# Shaping a nanobody against a core-binding domain protein

The surface this nanobody covers is largely helical, with exposed aspartates and serines set among hydrophobic side chains. It belongs to a core-binding (CB) domain-containing protein from Hyphomicrobiales, and the sequence used may be just one domain of that protein.

Target sequence: MKLIDVIDAYLSLQLSLGMRFESAHRLLRQFARAMGDVRMDEIRPQNVAEFLRGAGPLSATWALKHSVLSGLYRFAIAIQLVNGR

Starting nanobody (VHH, 125 residues): QVQLVESGGGVVQTGDSLMLSCTVSGHTFSKYNSGWFRQTPRKQREFVAAIFTVPGFKIYGNSVKGRFTVSRDNAKNMVYLRMNSLKPEDTAVYFCAVAPPLLVDPSREESWQYWGQGTQVTVSS

The two are predicted to dock like this:
Amino acid sequence: MKLIDVIDAYLSLQLSLGMRFESAHRLLRQFARAMGDVRMDEIRPQNVAEFLRGAGPLSATWALKHSVLSGLYRFAIAIQLVNGR
Amino acid sequence: QVQLVESGGGVVQTGDSLMLSCTVSGHTFSKYNSGWFRQTPRKQREFVAAIFTVPGFKIYGNSVKGRFTVSRDNAKNMVYLRMNSLKPEDTAVYFCAVAPPLLVDPSREESWQYWGQGTQVTVSS
């Protein structure tokens, strides 16, 4: 699964449920830009660690970034289980 | 550019089923999210359904959840909307739309890049 497609589905689901976490949405868009046109399984731990350290213009703390990315990855796993992957 | 053409609209009775089709041309369809909106003469376009490039992932508007099913066929570049248990309040012009990721908010018409011209669905009481 492409990272941007998974983020797109995840954000769209949150909004459809009335969950409007603007900082989380901004963080996920920044993560997509930082990683580029990649599959989720192509993202290496060091790429994530660099994003968590705050190399970009985003003002969020390490803990917030980590929490948001954890939610994204749990969602990605859930989609794979539903689709039998 | 991408062109979208809806078909399958018509006049039906309360409780009937109807299937709309949308043909998408001009681009590789598989890279786009697809959605359906509807509009009555005095209202803004209302979100009906979206189907995402992530396999099997779909979102429905609250008023149609459980009655409508969105699907797609990437080989044919088509999006479908099966409408069951139709009610008079489902009467509207139905539009298909496509956009690349990220939609941000699929329920807003501003999130969608290319639109069809619409097909009329009329549900008689």

Numbering runs sequentially along each chain and follows no antibody scheme. At the start, the binder's CDR1 loop hydrogen-bonds to target D8. CDR2 lies along the helix from target D5 to S16 and reaches F75, I79 and N83, while CDR3 meets target I4, I7, D8, S12, L15 and R29.

All structures and binding effects here are computed predictions, not experimental measurements. Each trial makes one or more swaps in the current lead, the best design so far.

## Trial 1: T53R and V54I

In CDR2, binder T53 hydrogen-bonds to target D5, and V54 rests against target D5, A9 and I79. With T53R and V54I in place, the target is predicted to be engaged better than by the starting design.

R53 packs against D5 and forms a salt bridge with it. I54 keeps D5 and I79 and exchanges A9 for target M1 and V6. Both charge pairing and a longer hydrophobic reach could help, though their shares cannot be separated. Both swaps carry forward.

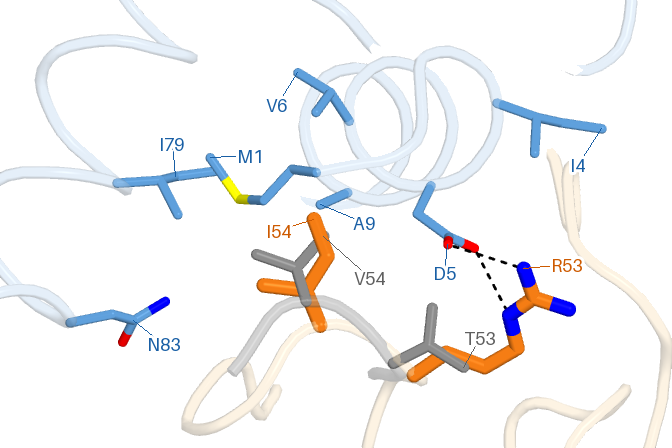
T53R and V54I near target M1, D5, V6 and I79, with old side chains gray, new ones orange and target residues blue. Dashes in these pictures mark polar contacts in a single prediction; a bond that most other predictions lack is treated as absent in the text.

## Trial 2: P101L and L103I

In CDR3, binder P101 lies against target I4 and D8, and L103 makes a backbone hydrogen bond to D8. Assessed with P101L and L103I, the binder is predicted to underperform the current lead by a wide margin.

The variant cannot be placed reliably on the target. Losing proline's rigid ring or adding isoleucine's branch next to the backbone may reshape the loop. Neither swap is kept.

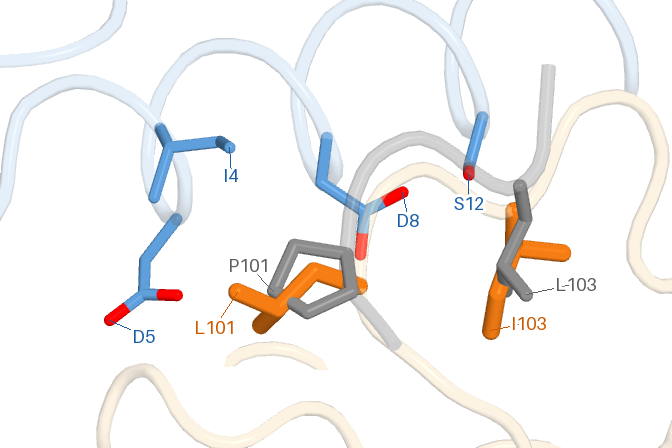
P101L and L103I beside target I4, D5, D8 and S12.

## Trial 3: I54D and L102I

Binder I54 touches target M1, D5, V6 and I79, while L102 in CDR3 touches target I4, I7, D8 and R29. In our computational screen, I54D with L102I is predicted to weaken binding greatly.

No dependable binding geometry emerges. Aspartate would put a negative charge on a mostly nonpolar patch beside acidic D5, a plausible penalty, although L102I may contribute. The current lead stands.

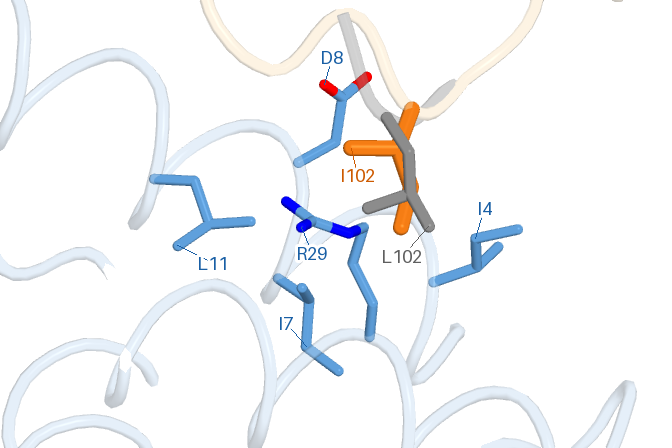
L102I among target I4, I7, D8, L11 and R29.

## Trial 4: P101K and P106T

Of these CDR3 prolines, P101 sits on target I4 and D8, and P106 on target S12. In this model, P101K and P106T appear to leave the binder far worse at binding the target.

The new contacts are too uncertain to describe. Lysine could in principle pair with a nearby aspartate, but any such attraction seems insufficient, perhaps because the loop changes shape. Both swaps are dropped.

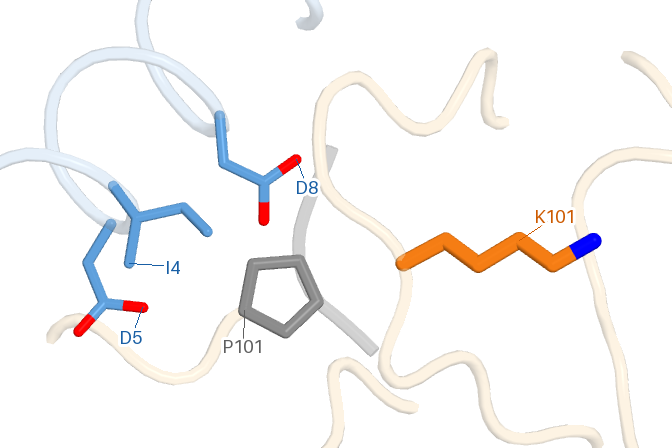
P101K, laid onto the earlier design's pose, near target I4, D5 and D8.

## Trial 5: F52L and L102V

Binder F52 in CDR2 covers target D8, A9 and S12, and binder L102 contacts target I4, I7, D8 and R29. What F52L and L102V are expected to produce is much weaker binding than the current lead's.

The model finds no convincing placement. Small residues such as A9 and S12 leave room for an aromatic ring against the helix, which leucine may fill poorly, but valine's effect cannot be separated out. The pair is discarded.

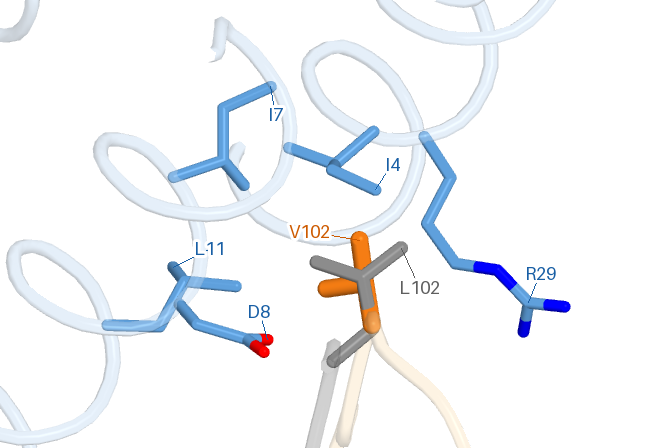
L102V facing target I4, I7, D8, L11 and R29.

## Trial 6: P101G

Binder P101, which packs against target I4 and D8, becomes glycine. Computed binding for P101G places it far below the current lead.

The complex has no trustworthy pose, and this time a single swap is responsible. Glycine removes the ring's packing surface and frees a backbone that proline restrains, so P101 probably helps hold CDR3 in shape. The proline stays.

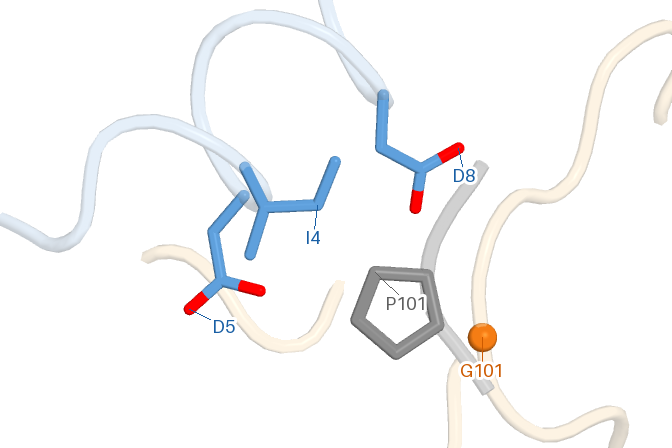
P101G next to target I4, D5 and D8.

## Trial 7: L102S and P106V

Binder L102 lies against target I4, I7, D8 and R29, and binder P106 against target S12. With L102S and P106V in place, the target is predicted to be engaged better than by the current lead.

S102 only grazes D8, and V106 only grazes S12. Their neighbour L103, however, gains packing against target I7 and D8 and a backbone hydrogen bond to R29, while binder P101 loses I4. The loop apparently resettles so that L103 takes over much of L102's role, a reminder that swaps can act through unchanged residues. Both carry forward.

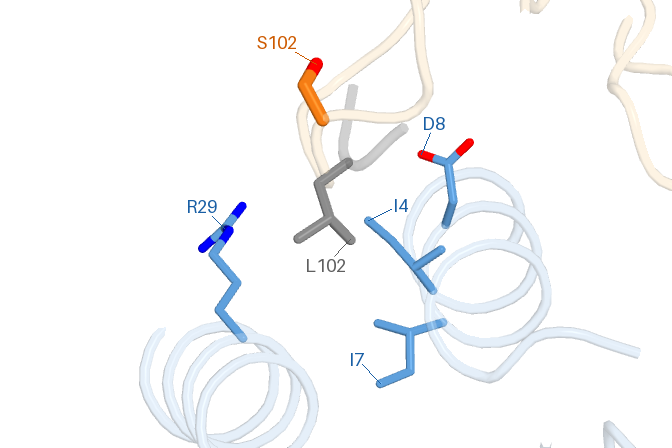
L102S alongside target I4, I7, D8 and R29.

## Trial 8: F52N and I59V

In CDR2, F52 covers target D8, A9 and S12, and I59 meets target S12 and S16. Assessed with F52N and I59V, the binder is expected to fall well short of the current lead.

Its position on the target becomes uncertain. Both swaps remove nonpolar surface, which probably loosens the fit of CDR2 along the helix. Neither is retained.

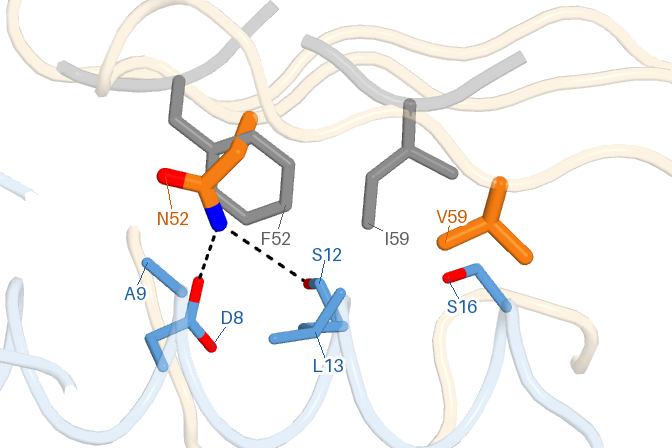
F52N and I59V along target D8, A9, S12, L13 and S16.

## Trial 9: L103A and V104G

Binder L103 now packs against target I4, I7, D8 and R29, with a backbone hydrogen bond to R29. Binder V104 just brushes target D8, L11, S12 and R29. In our computational screen, L103A with V104G is predicted to weaken binding sharply.

No reliable complex results. Shortening the well-packed leucine is the likelier cause, given how little V104 touches, but the trial does not isolate it. The current lead is unchanged.

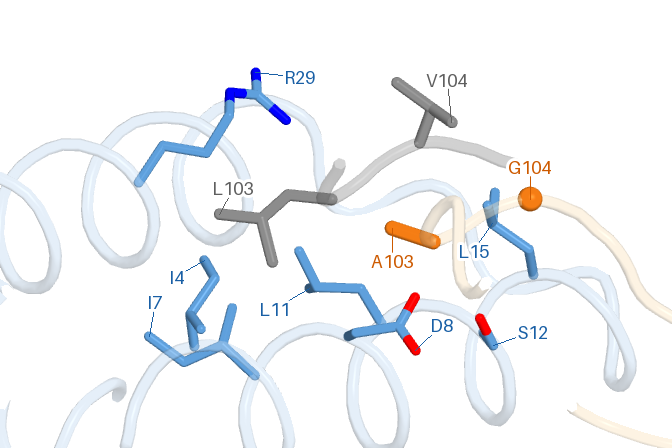
L103A and V104G near target I4, I7, D8, L11 and R29.

## Trial 10: N33A and P101S

Binder N33 in CDR1 hydrogen-bonds to target D8, and binder P101 packs against the same aspartate. In this model, N33A and P101S appear to leave the binder much worse at binding the target.

The binding arrangement is unresolved. Alanine cannot supply the side-chain hydrogen bond, and serine lacks proline's restraint. Because losing P101 alone is so costly in trial 6, the importance of N33 remains open. Both swaps are set aside.

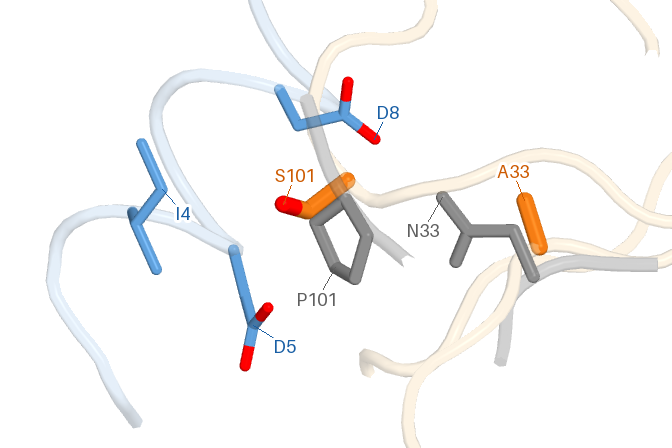
N33A and P101S around target I4, D5 and D8.

## Trial 11: F52N, I59S and L103H

Binder F52 and I59 together cover target D8, A9, S12 and S16, while binder L103 contacts target I4, I7, D8 and R29. What F52N, I59S and L103H produce is far weaker predicted binding.

The model settles on no clear pose. Making hydrophobic side chains polar in both CDR2 and CDR3 probably sacrifices packing without supplying well-placed hydrogen bonds. None of the swaps is kept.

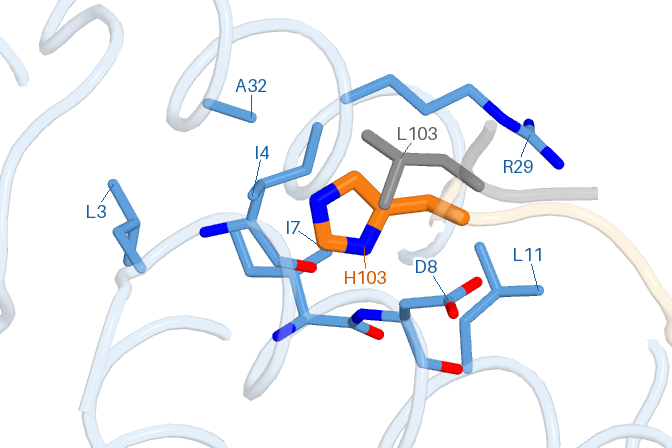
L103H, laid onto the earlier design's pose, among target I4, I7, D8, R29 and A32.

## Trial 12: R53G and P101F

Binder R53 forms a salt bridge with target D5, and binder P101 rests on target D8. Modelled against the target, the design with R53G and P101F ranks far below the current lead.

Its contacts cannot be assigned with confidence. Glycine gives up the charge pair, and phenylalanine, although hydrophobic, cannot restrain the backbone as proline does. Either could explain the drop, and both are rejected.

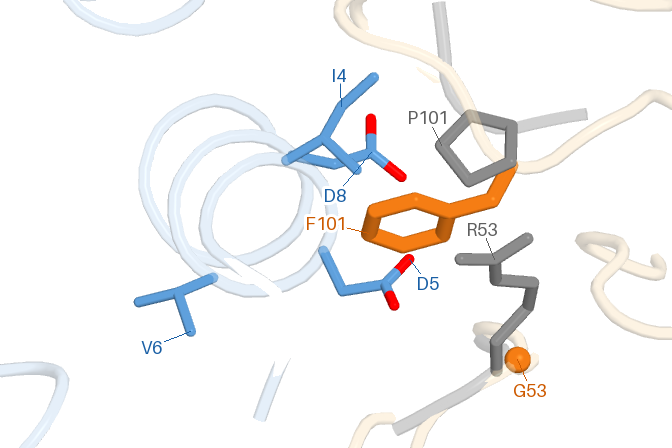
R53G and P101F, laid onto the earlier design's pose, beside target I4, D5, V6 and D8.

## Trial 13: S107L

Binder S107 in CDR3 has no lasting contact with the target. With S107L in place, the target is predicted to be engaged better than by the current lead.

L107 packs against target S16. Binder L103 also gains contact with target L11, and binder V106 settles onto target S12. Leucine's greater reach probably extends the interface along the helix and steadies the loop. The gain belongs to this single swap, which carries forward.

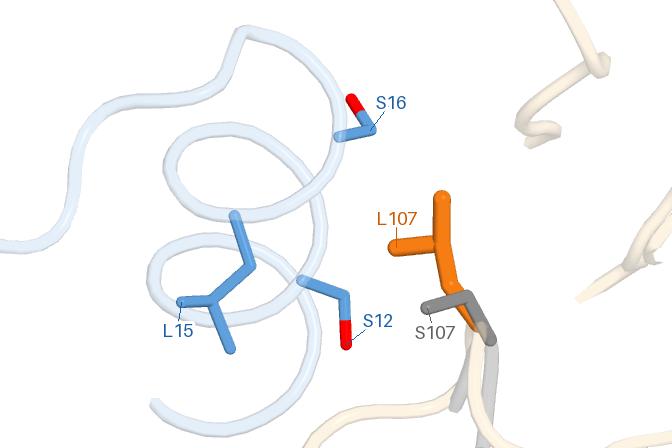
S107L near target S12, L15 and S16.

## Trial 14: K31D, A99R and V104G

Binder K31 in CDR1 and A99 in CDR3 make no persistent target contact, and V104 only skims target D8, S12 and R29. Assessed with K31D, A99R and V104G, the binder is predicted to outperform the current lead.

R99 forms a salt bridge with target D8, whereas D31 and G104 have no regular partner on the target. Binder P55, I59 and P101 gain packing against target N83, L13 and I4, respectively. Binder I54 loses target V6, P101 loses D8, and L103 loses its backbone hydrogen bond to D8.

The salt bridge is the most direct explanation, though no swap is isolated. Glycine's acceptance at 104 also points to L103A as the likely problem in trial 9. All three swaps carry forward.

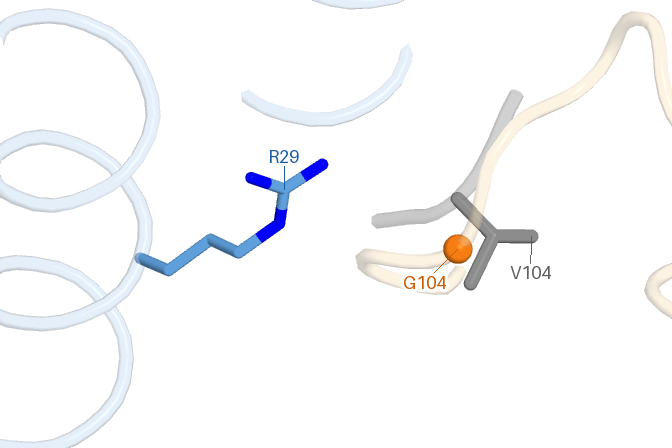
V104G shown with target R29.

## Trial 15: D105V and S111N

In CDR3, binder D105 packs against target L15 and forms a salt bridge with R20 in a target loop. Binder S111 makes no sustained contact. In our computational screen, D105V with S111N is predicted to weaken binding.

V105 keeps L15 but cannot pair with R20, N111 remains out of steady contact, and binder L107 loses target S16. The lost salt bridge is a likely cause. Neither swap is adopted.

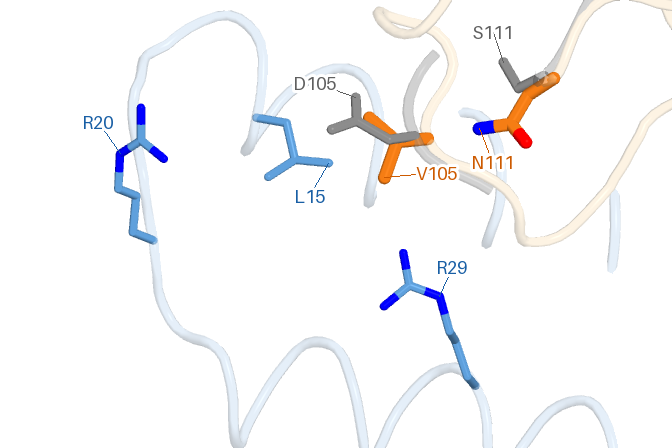
D105V and S111N with target L15, R20 and R29.

## Trial 16: D105V

Only binder D105, the partner of target L15 and R20, changes here. In this model, D105V appears to leave the binder worse at binding the target than the current lead.

Valine again retains L15 and loses R20, so a decline does not require S111N. Nonpolar packing apparently cannot replace the charge pair, and D105 stays.

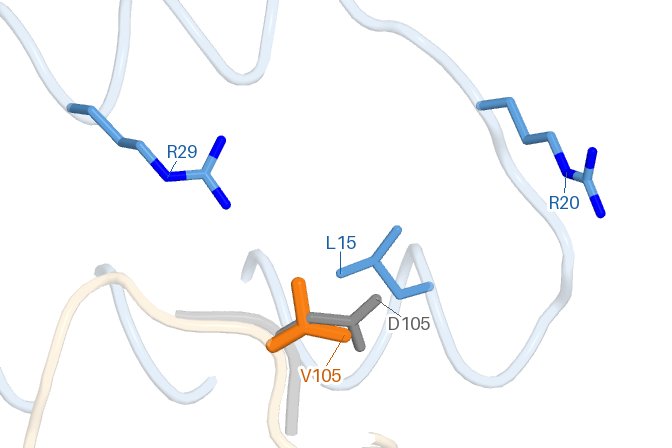
D105V beside target L15, R20 and R29.

## The final design

The best design comes from trial 14 and carries K31D, T53R, V54I, A99R, L102S, V104G, P106V and S107L. Its predicted binding is far better than that of the starting design, with moderate confidence in the modelled interface.

Final sequence: QVQLVESGGGVVQTGDSLMLSCTVSGHTFSDYNSGWFRQTPRKQREFVAAIFRIPGFKIYGNSVKGRFTVSRDNAKNMVYLRMNSLKPEDTAVYFCAVRPPSLGDVLREESWQYWGQGTQVTVSS

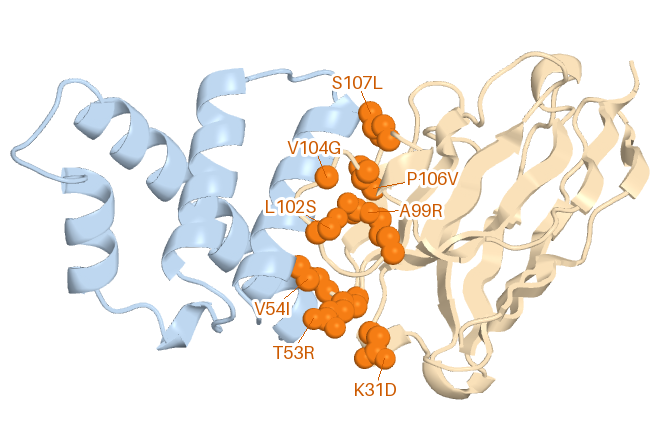
The whole final complex, with the target pale blue, the binder pale orange and side chains that differ from the start as orange spheres.

## What this target wants from a binder

The predictions favor hydrophobic packing along the target's first helix, combined with matched charges. Binder R53 pairs with target D5, and binder R99 with target D8, which also hydrogen-bonds to binder N33. Binder D105 pairs with target R20, the only one of these interactions tested by a single swap.

In CDR2, the favored design has aromatic F52 and F57 over target A9 and its neighbours, I54 against target M1 and I79, and I59 against target S12, L13 and S16. F57 is never varied, so its role rests on contacts alone. In CDR3, the predictions favor rigid proline at 101 and leucine at 107 near target L15 and S16, each supported by a single swap. They also favor leucine at 103, which ends up against target I4, R29, A32 and R33, with small residues tolerated on either side.

The clearest changes to avoid are replacing P101 and removing the negative charge at 105. Combined swaps also argue against an acid at 54 and against smaller or polar side chains at 52, 59 and 103, all of which accompany much weaker predicted binding.